# Mutations in a minibinder against a DUF1805 domain-containing protein

The target is an archaeal DUF1805 domain-containing protein.

Target sequence: MEDFYMIEIRPVEIDGTTVVGVKIGNPDFPENPAIVVLIAKRGLVVCRNFDIDALNERNVTAARVKGLTKIEDALKARIESCTSKARALGVAEGMTGKEALMKLQGGS

Starting binder sequence: ETIRLNEEEAQKFMLEALQDPEVREEAAQFFSEDELKEMEEELEEGSVSFQDRKHAARYGLLLVAVLRGEIKKLIEENQ

Predicted complex (target, then binder):
């Protein structure tokens, strides 16, 4: 009934394909979520609360964006760093999150 | 179609999902088996809190890995 943290999971449509958005946050502090992540078929777009160097050491396919308060912000945000596996799929710093997600979803 | 879970529901979901070998195999792409066992023990003990940002990031990643595993199962079941 009362819960300080909510996990929100929902589809996000981008250009004819769908990724999954995940948000963990305290509803009393909506501008400061603990987690925002978008899940594509081959990798992730993550918020700055993730240590991108640690994800790279784990061989995770991930790209990090800055300053997200809601799931949709990731689509327009710029990739600030990415892991080696994300780079192998064509992700690069400076891309929008939408462009990165399309590469992670399995586009060539 | 938004799904909302509280902390307890998310923890139970992750523990149950990790019992499925297909989901566990997907999680193994993110975490070593030693890490998975450690996280399962912490979840079972109830010693995990999403209020701690390190815990939130670690277990947020686990939740993501589990969700990818569950989605993969659903895709395979429809083929």
């Amino acid at each position: 009934m009362e819960d300080f943290y909510m996990i929100e999971i929902r589809p996000v449509e981008i250009d004819g394909t769908t990724v999954v958005g995940v948000k963990i946050g305290n509803p009393d502090f909506p501008e400061n979520p603990a987690i925002v992540v978008l899940i594509a078929k081959r990798g992730l777009v993550v918020c700055r609360n993730f240590d991108i160097d640690a994800l790279n050491e784990r061989n995770v396919t991930a790209a990090r964006v800055k300053g997200l308060t809601k799931i949709e912000d990731a689509l327009k945000a710029r990739i600030e760093s990415c892991t080696s596996k994300a780079r192998a799929l064509g992700v690069a710093e400076g891309m929008t999150g939408k462009e990165a997600l399309m590469k992670l979803q399995g586009g060539s | 179609e938004t799904i909302r879970l509280n902390e307890e529901e998310a923890q139970k979901f992750m523990l149950e999902a990790l019992q499925d070998p297909e989901v566990r195999e997907e999680a193994a792409q993110f975490f070593s088996e030693d890490e998975l066992k450690e996280m399962e023990e912490e979840l079972e003990e109830g010693s995990v809190s999403f209020q701690d940002r390190k815990h939130a990031a670690r277990y947020g990643l686990l939740l993501v890995a589990v969700l990818r595993g569950e989605i993969k199962k659903l895709i395979e079941e429809n083929q």

All structures and binding effects described here come from computation, not measurement.

## Round 1: p.Glu1Asn + p.Ser32Thr

Here p.Glu1Asn + p.Ser32Thr raises predicted binding, and the variant becomes the parent, the design on which further mutations are made. The binder's first residue loses its negative charge but still rests on target Pro11, while loop position 32 has no stable target contact before or after. The contacts do not explain the gain.

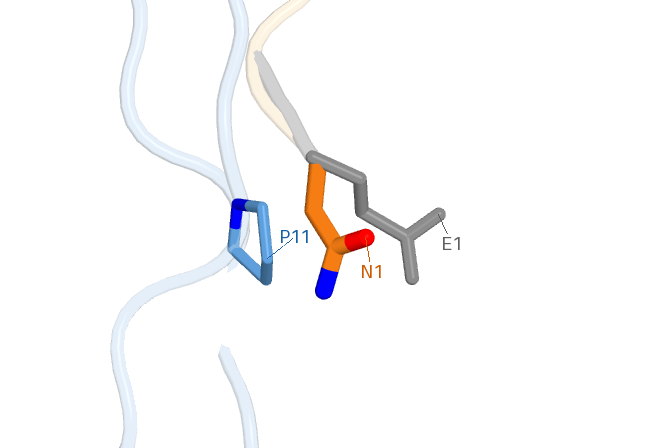
Binder p.Glu1Asn beside target Pro11, with the old side chain gray, the new one orange and the target blue. The close-ups each come from a single predicted structure, whose polar contacts are dashed; the text follows the consensus of the predictions, so the two can differ.

## Round 2: p.Asn6Met + p.Leu67Tyr

With p.Asn6Met + p.Leu67Tyr, predicted binding is on par with the parent, which is retained. Binder loop residue 6 shifts from target Met6 to Tyr5. In the binder's fourth helix, Tyr67 keeps target Ile39 and trades Ile9 for Val20. These exchanges may roughly balance.

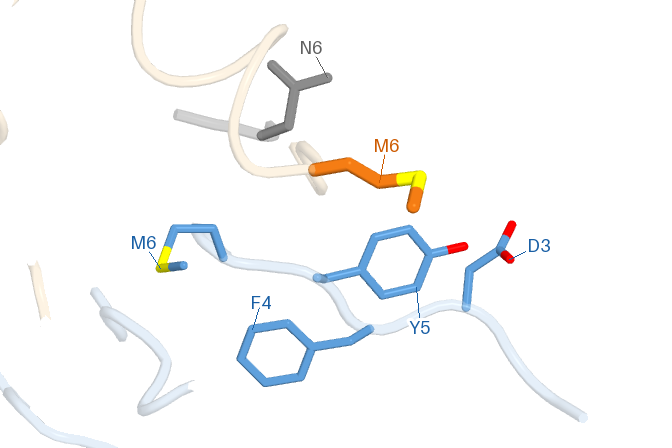
Binder p.Asn6Met with target Asp3, Phe4, Tyr5 and Met6.

## Round 3: p.Gln29Lys + p.Phe50Ala

Built from the parent, the p.Gln29Lys + p.Phe50Ala variant is the weaker predicted binder and is dropped. Binder loop residue Phe50 lies against target Tyr5, Ile7 and Ile24, whereas alanine reaches only Tyr5. Binder residue 29 only grazes target Arg58 either way, so lost hydrophobic packing is the likelier cause.

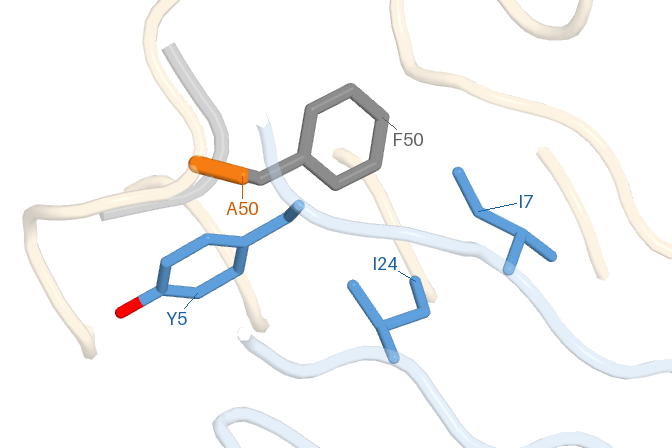
Binder p.Phe50Ala with target Tyr5, Ile7 and Ile24.

## Round 4: p.Gln51Gly

When p.Gln51Gly is introduced, predicted binding improves, and the mutation is carried forward. This binder loop position gives up most of its contact with target Tyr5, and binder Asn1 loosens from target Pro11. Lost contacts do not account for a gain, but glycine may allow a more favorable loop conformation.

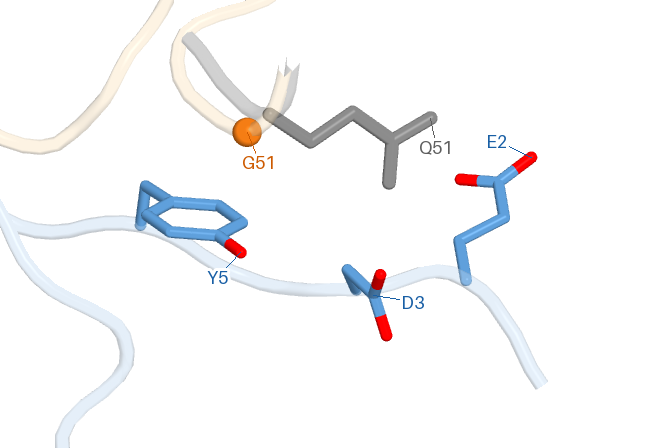
Binder p.Gln51Gly with target Glu2, Asp3 and Tyr5.

## Round 5: p.Glu7Ser + p.Arg53His

Here p.Glu7Ser + p.Arg53His keeps predicted binding steady, and the parent stands. In the binder's first helix, Glu7 touches target Tyr5 and hydrogen-bonds to its backbone. Serine touches target Asp3 and bonds to Tyr5 through its own backbone, which may compensate. Binder residue 53 stays against target Asn49.

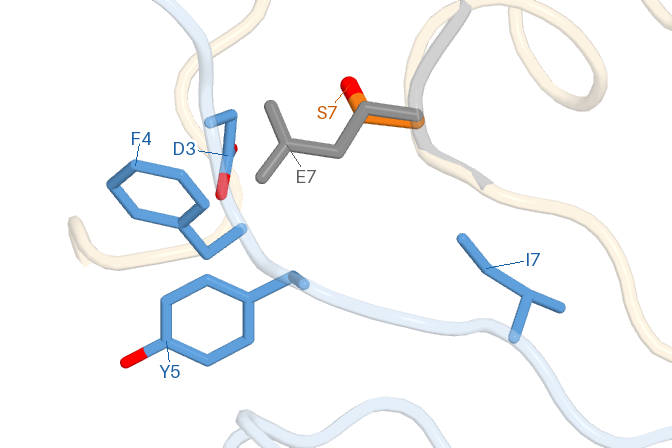
Binder p.Glu7Ser with target Asp3, Phe4, Tyr5 and Ile7.

## Round 6: p.Leu5Met + p.Gln29Lys + p.Ser49Asp

The p.Leu5Met + p.Gln29Lys + p.Ser49Asp variant is predicted to bind more tightly and becomes the parent. In the binder's first strand, Met5 preserves the backbone hydrogen bond to target Ile7 and adds packing against it. Binder Lys29 still only brushes target Arg58, and loop position 49 remains without a stable contact. Flexible, nonpolar methionine plausibly fits better here, although no mutation is tested alone.

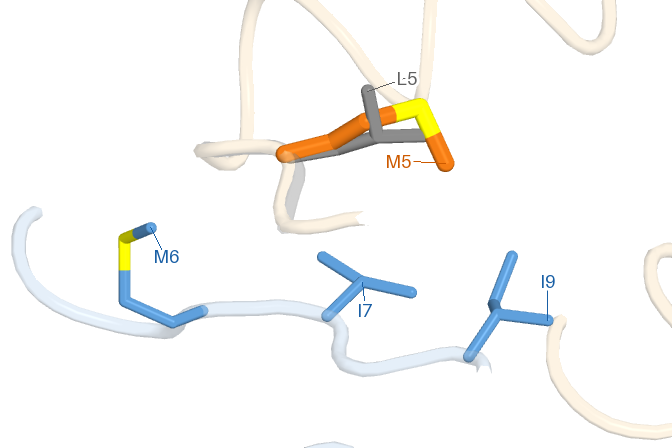
Binder p.Leu5Met with target Met6, Ile7 and Ile9.

## Round 7: p.Met5Glu + p.Glu7His

The p.Met5Glu + p.Glu7His variant is a far weaker predicted binder than the parent and is discarded. Binder Glu5 keeps the strand pairing but loses the packing on target Ile7, placing a charge near a hydrophobic side chain. Binder His7 loses glutamate's hydrogen bonds to the backbone of target Phe4 and Tyr5. Either change could be responsible.

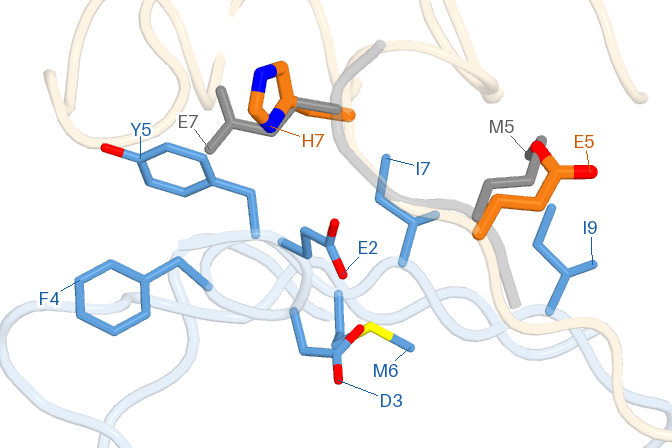
Binder p.Met5Glu + p.Glu7His with target residues including Phe4, Tyr5 and Ile7.

## Round 8: p.Asp52Asn

When p.Asp52Asn is introduced, computed binding is essentially unchanged, so the parent is kept. Neither side chain at this binder loop position makes lasting contact with the target, suggesting that its charge matters little.

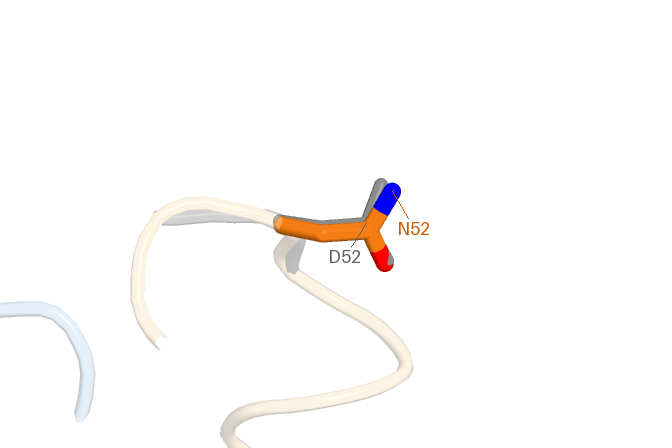
Binder p.Asp52Asn, with no target residue near enough to be drawn.

## Round 9: p.Leu63Val

Here p.Leu63Val lowers predicted binding and is not retained. In the binder's fourth helix, leucine only skims target Ile7, Ile9 and Val22, while valine settles against the latter two. Elsewhere, however, binder Glu7 loses its hold on target Tyr5, and binder Asn6 leaves target Met6. Beta-branched valine suits helices less well and may shift the binder unfavorably.

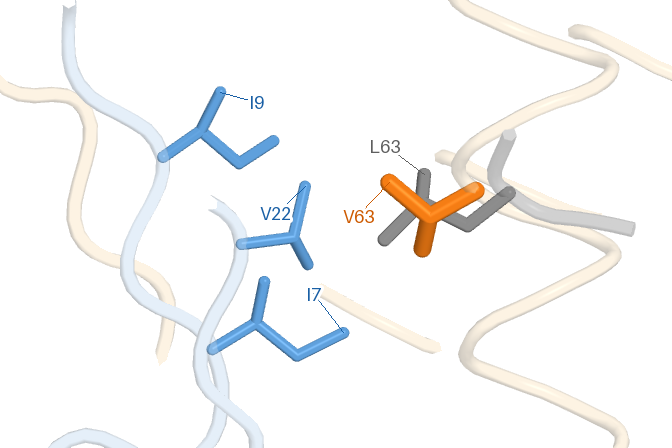
Binder p.Leu63Val with target Ile7, Ile9 and Val22.

## Round 10: p.Asn6Val

With p.Asn6Val, binding is predicted to be far looser, and the parent remains. Both residues lie against target Met6, and the binder's fourth helix even gains contacts, so packing does not explain the drop. Binder position 6 links the first strand and helix, a turn that may accommodate asparagine or methionine better than a beta-branched residue.

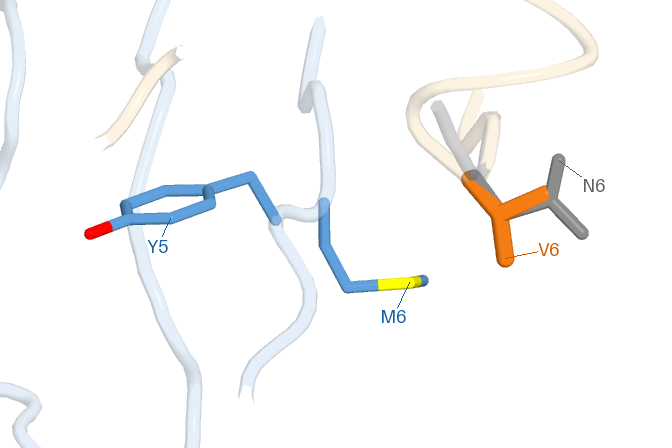
Binder p.Asn6Val with target Tyr5 and Met6.

## Round 11: p.Asn1Trp + p.Asp49Tyr + p.Phe50Trp

Built from the parent, p.Asn1Trp + p.Asp49Tyr + p.Phe50Trp is a much weaker predicted binder and is set aside. Binder Trp1 spreads over target Ile9, Arg10 and Pro11, binder Trp50 adds target Ile7, and binder Tyr49 finds no stable partner. Meanwhile, the hydrogen bond from binder Glu7 to target Tyr5 disappears, as does packing on target Met6 and Asn49. The added aromatic bulk may displace more useful interactions.

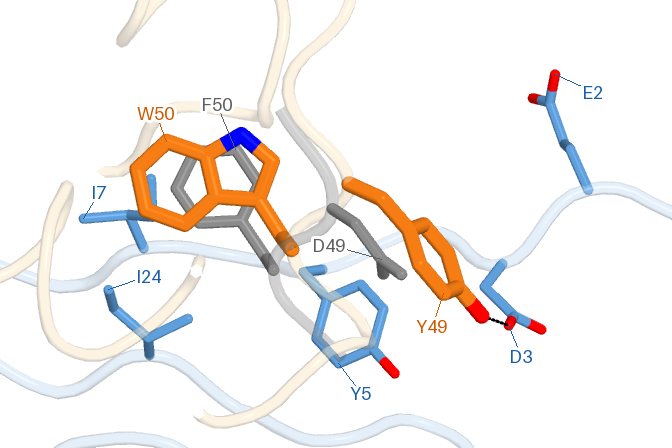
Binder p.Asp49Tyr + p.Phe50Trp with target residues including Tyr5, Ile7 and Ile24.

## Round 12: p.Leu36Ile + p.Gly60Ala

Introducing p.Leu36Ile + p.Gly60Ala leaves modelled binding about the same, and neither mutation is kept. Position 36, in the binder's third helix, has no persistent target contact. In the fourth helix, Ala60 reaches target Phe50, where glycine only skirted target Ile24 and Ile35. Losses elsewhere, including binder Phe31 against target Arg58, may offset the new packing.

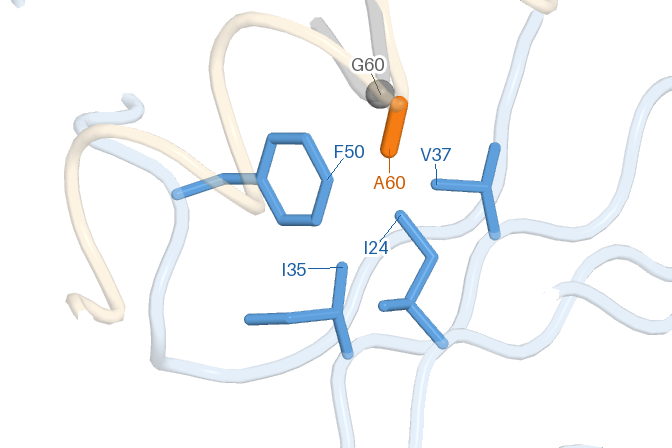
Binder p.Gly60Ala with target Ile24, Ile35, Val37 and Phe50.

## Round 13: p.Asp49Leu + p.Arg68Trp

Here p.Asp49Leu + p.Arg68Trp sharply lowers predicted binding and is rejected. In the binder's fourth helix, Arg68 lies on target Ile39 and hydrogen-bonds to the backbone of Ala40. Tryptophan covers target Ile39, Arg42, Gly43 and Leu44 but lacks that bond, which may matter more than coverage. Removing the charge at binder position 49 could also contribute, despite its lack of stable contacts.

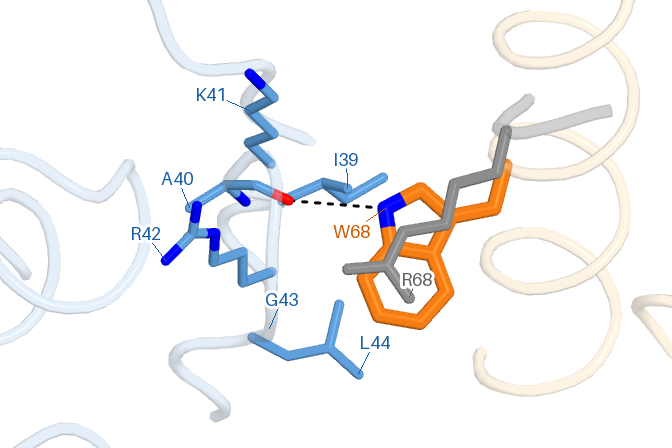
Binder p.Arg68Trp with target Ile39 through Leu44.

## Round 14: p.Glu7Met + p.Asp49Arg + p.Leu63Ile

The p.Glu7Met + p.Asp49Arg + p.Leu63Ile variant is expected to bind far more loosely, leaving the parent in place. Binder Met7 touches target Met6 but forfeits the hydrogen bonds to Phe4 and Tyr5. Binder Ile63 gains packing on target Ile7, Val22 and Ile24, while binder Arg49 has no stable contact. Lost hydrogen bonds, beta-branching in the helix and charge reversal are all possible causes.

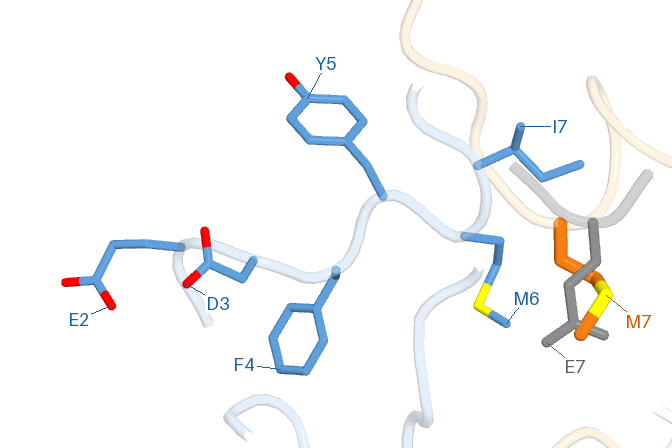
Binder p.Glu7Met with target Glu2 through Ile7.

## Round 15: p.Glu35Asp + p.Phe50Ile

The p.Glu35Asp + p.Phe50Ile variant is a far weaker predicted binder than the parent and is dropped. Glu35, in the binder's third helix, forms a salt bridge with target Arg58 that the shorter aspartate loses. Binder Ile50 gives up the ring's packing on target Tyr5 and Ile24 and only grazes Ile7. Both positions appear to need their original reach, though their effects are not separated.

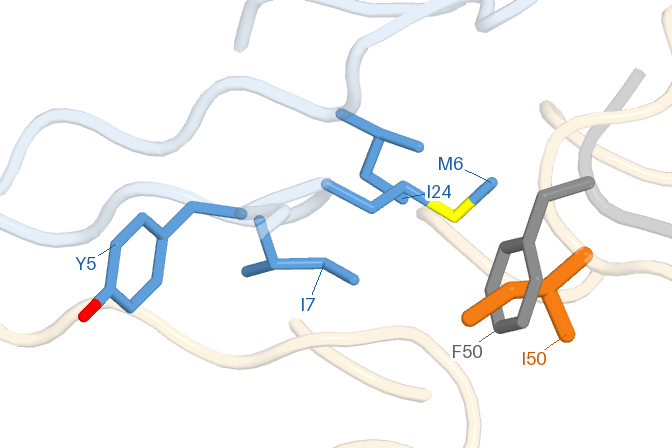
Binder p.Phe50Ile with target Tyr5, Met6, Ile7 and Ile24.

## Round 16: p.Arg4Lys + p.Glu7Met + p.Leu61Val

When p.Arg4Lys + p.Glu7Met + p.Leu61Val is introduced, predicted binding is greatly weakened, and the parent is retained. In the binder's strand, Lys4 keeps arginine's charge but loses its salt bridge to target Glu8. Binder Met7 rests on target Tyr5 and Ile7 without glutamate's hydrogen bonds, and binder helix residue 61 moves from target Leu55 to target Phe50. The lost polar interactions are a plausible cause.

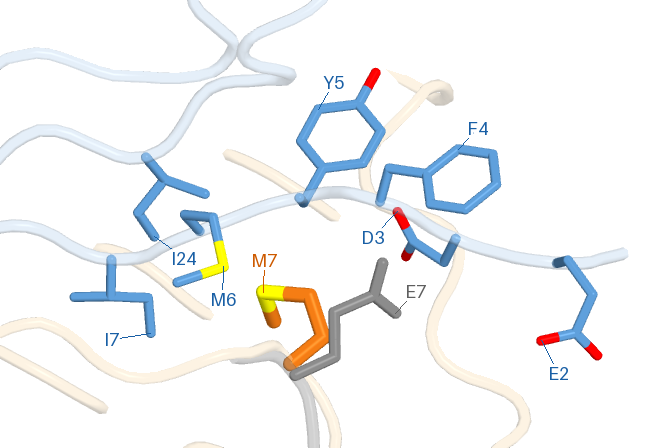
Binder p.Glu7Met with target residues including Phe4, Tyr5, Ile7 and Ile24.

## The final design and what the predictions favor

The best design comes from round 6 and carries p.Glu1Asn + p.Leu5Met + p.Gln29Lys + p.Ser32Thr + p.Ser49Asp + p.Gln51Gly. It is predicted to bind far better than the starting design, with a confidently modelled interface.

Final binder sequence: NTIRMNEEEAQKFMLEALQDPEVREEAAKFFTEDELKEMEEELEEGSVDFGDRKHAARYGLLLVAVLRGEIKKLIEENQ

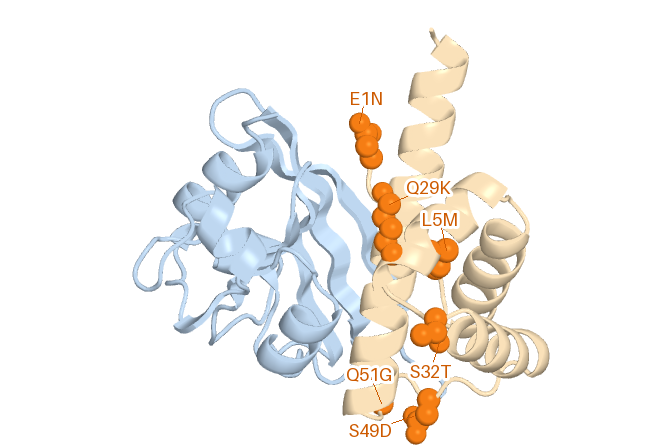
The final complex, with the target pale blue, the binder pale orange and side chains that differ from the start as orange spheres.

The predictions favor a binder strand whose residues 3 and 5 pair with the backbone of target Ile9 and Ile7, with a nonpolar side chain such as methionine at position 5. They favor binder Phe50 against target Tyr5 and Ile24, followed by Gly51, the only improvement isolated to one mutation. Binder Leu61, Val64 and Leu67 extend the hydrophobic face over target Leu55, Ile39, Leu44 and Ile9.

Around this packing, the favored design places long, charged side chains. Binder Arg4 and Glu35 form salt bridges with target Glu8 and Arg58, while binder Glu7 and Arg68 hydrogen-bond to the target backbone. Serine also appears tolerated at binder position 7.

The predictions disfavor valine at binder positions 6 and 63. Less certainly, because the mutations come in combinations, they disfavor replacing binder Phe50 or Asp49, placing glutamate at position 5, and trading salt bridges or hydrogen bonds for extra nonpolar contact.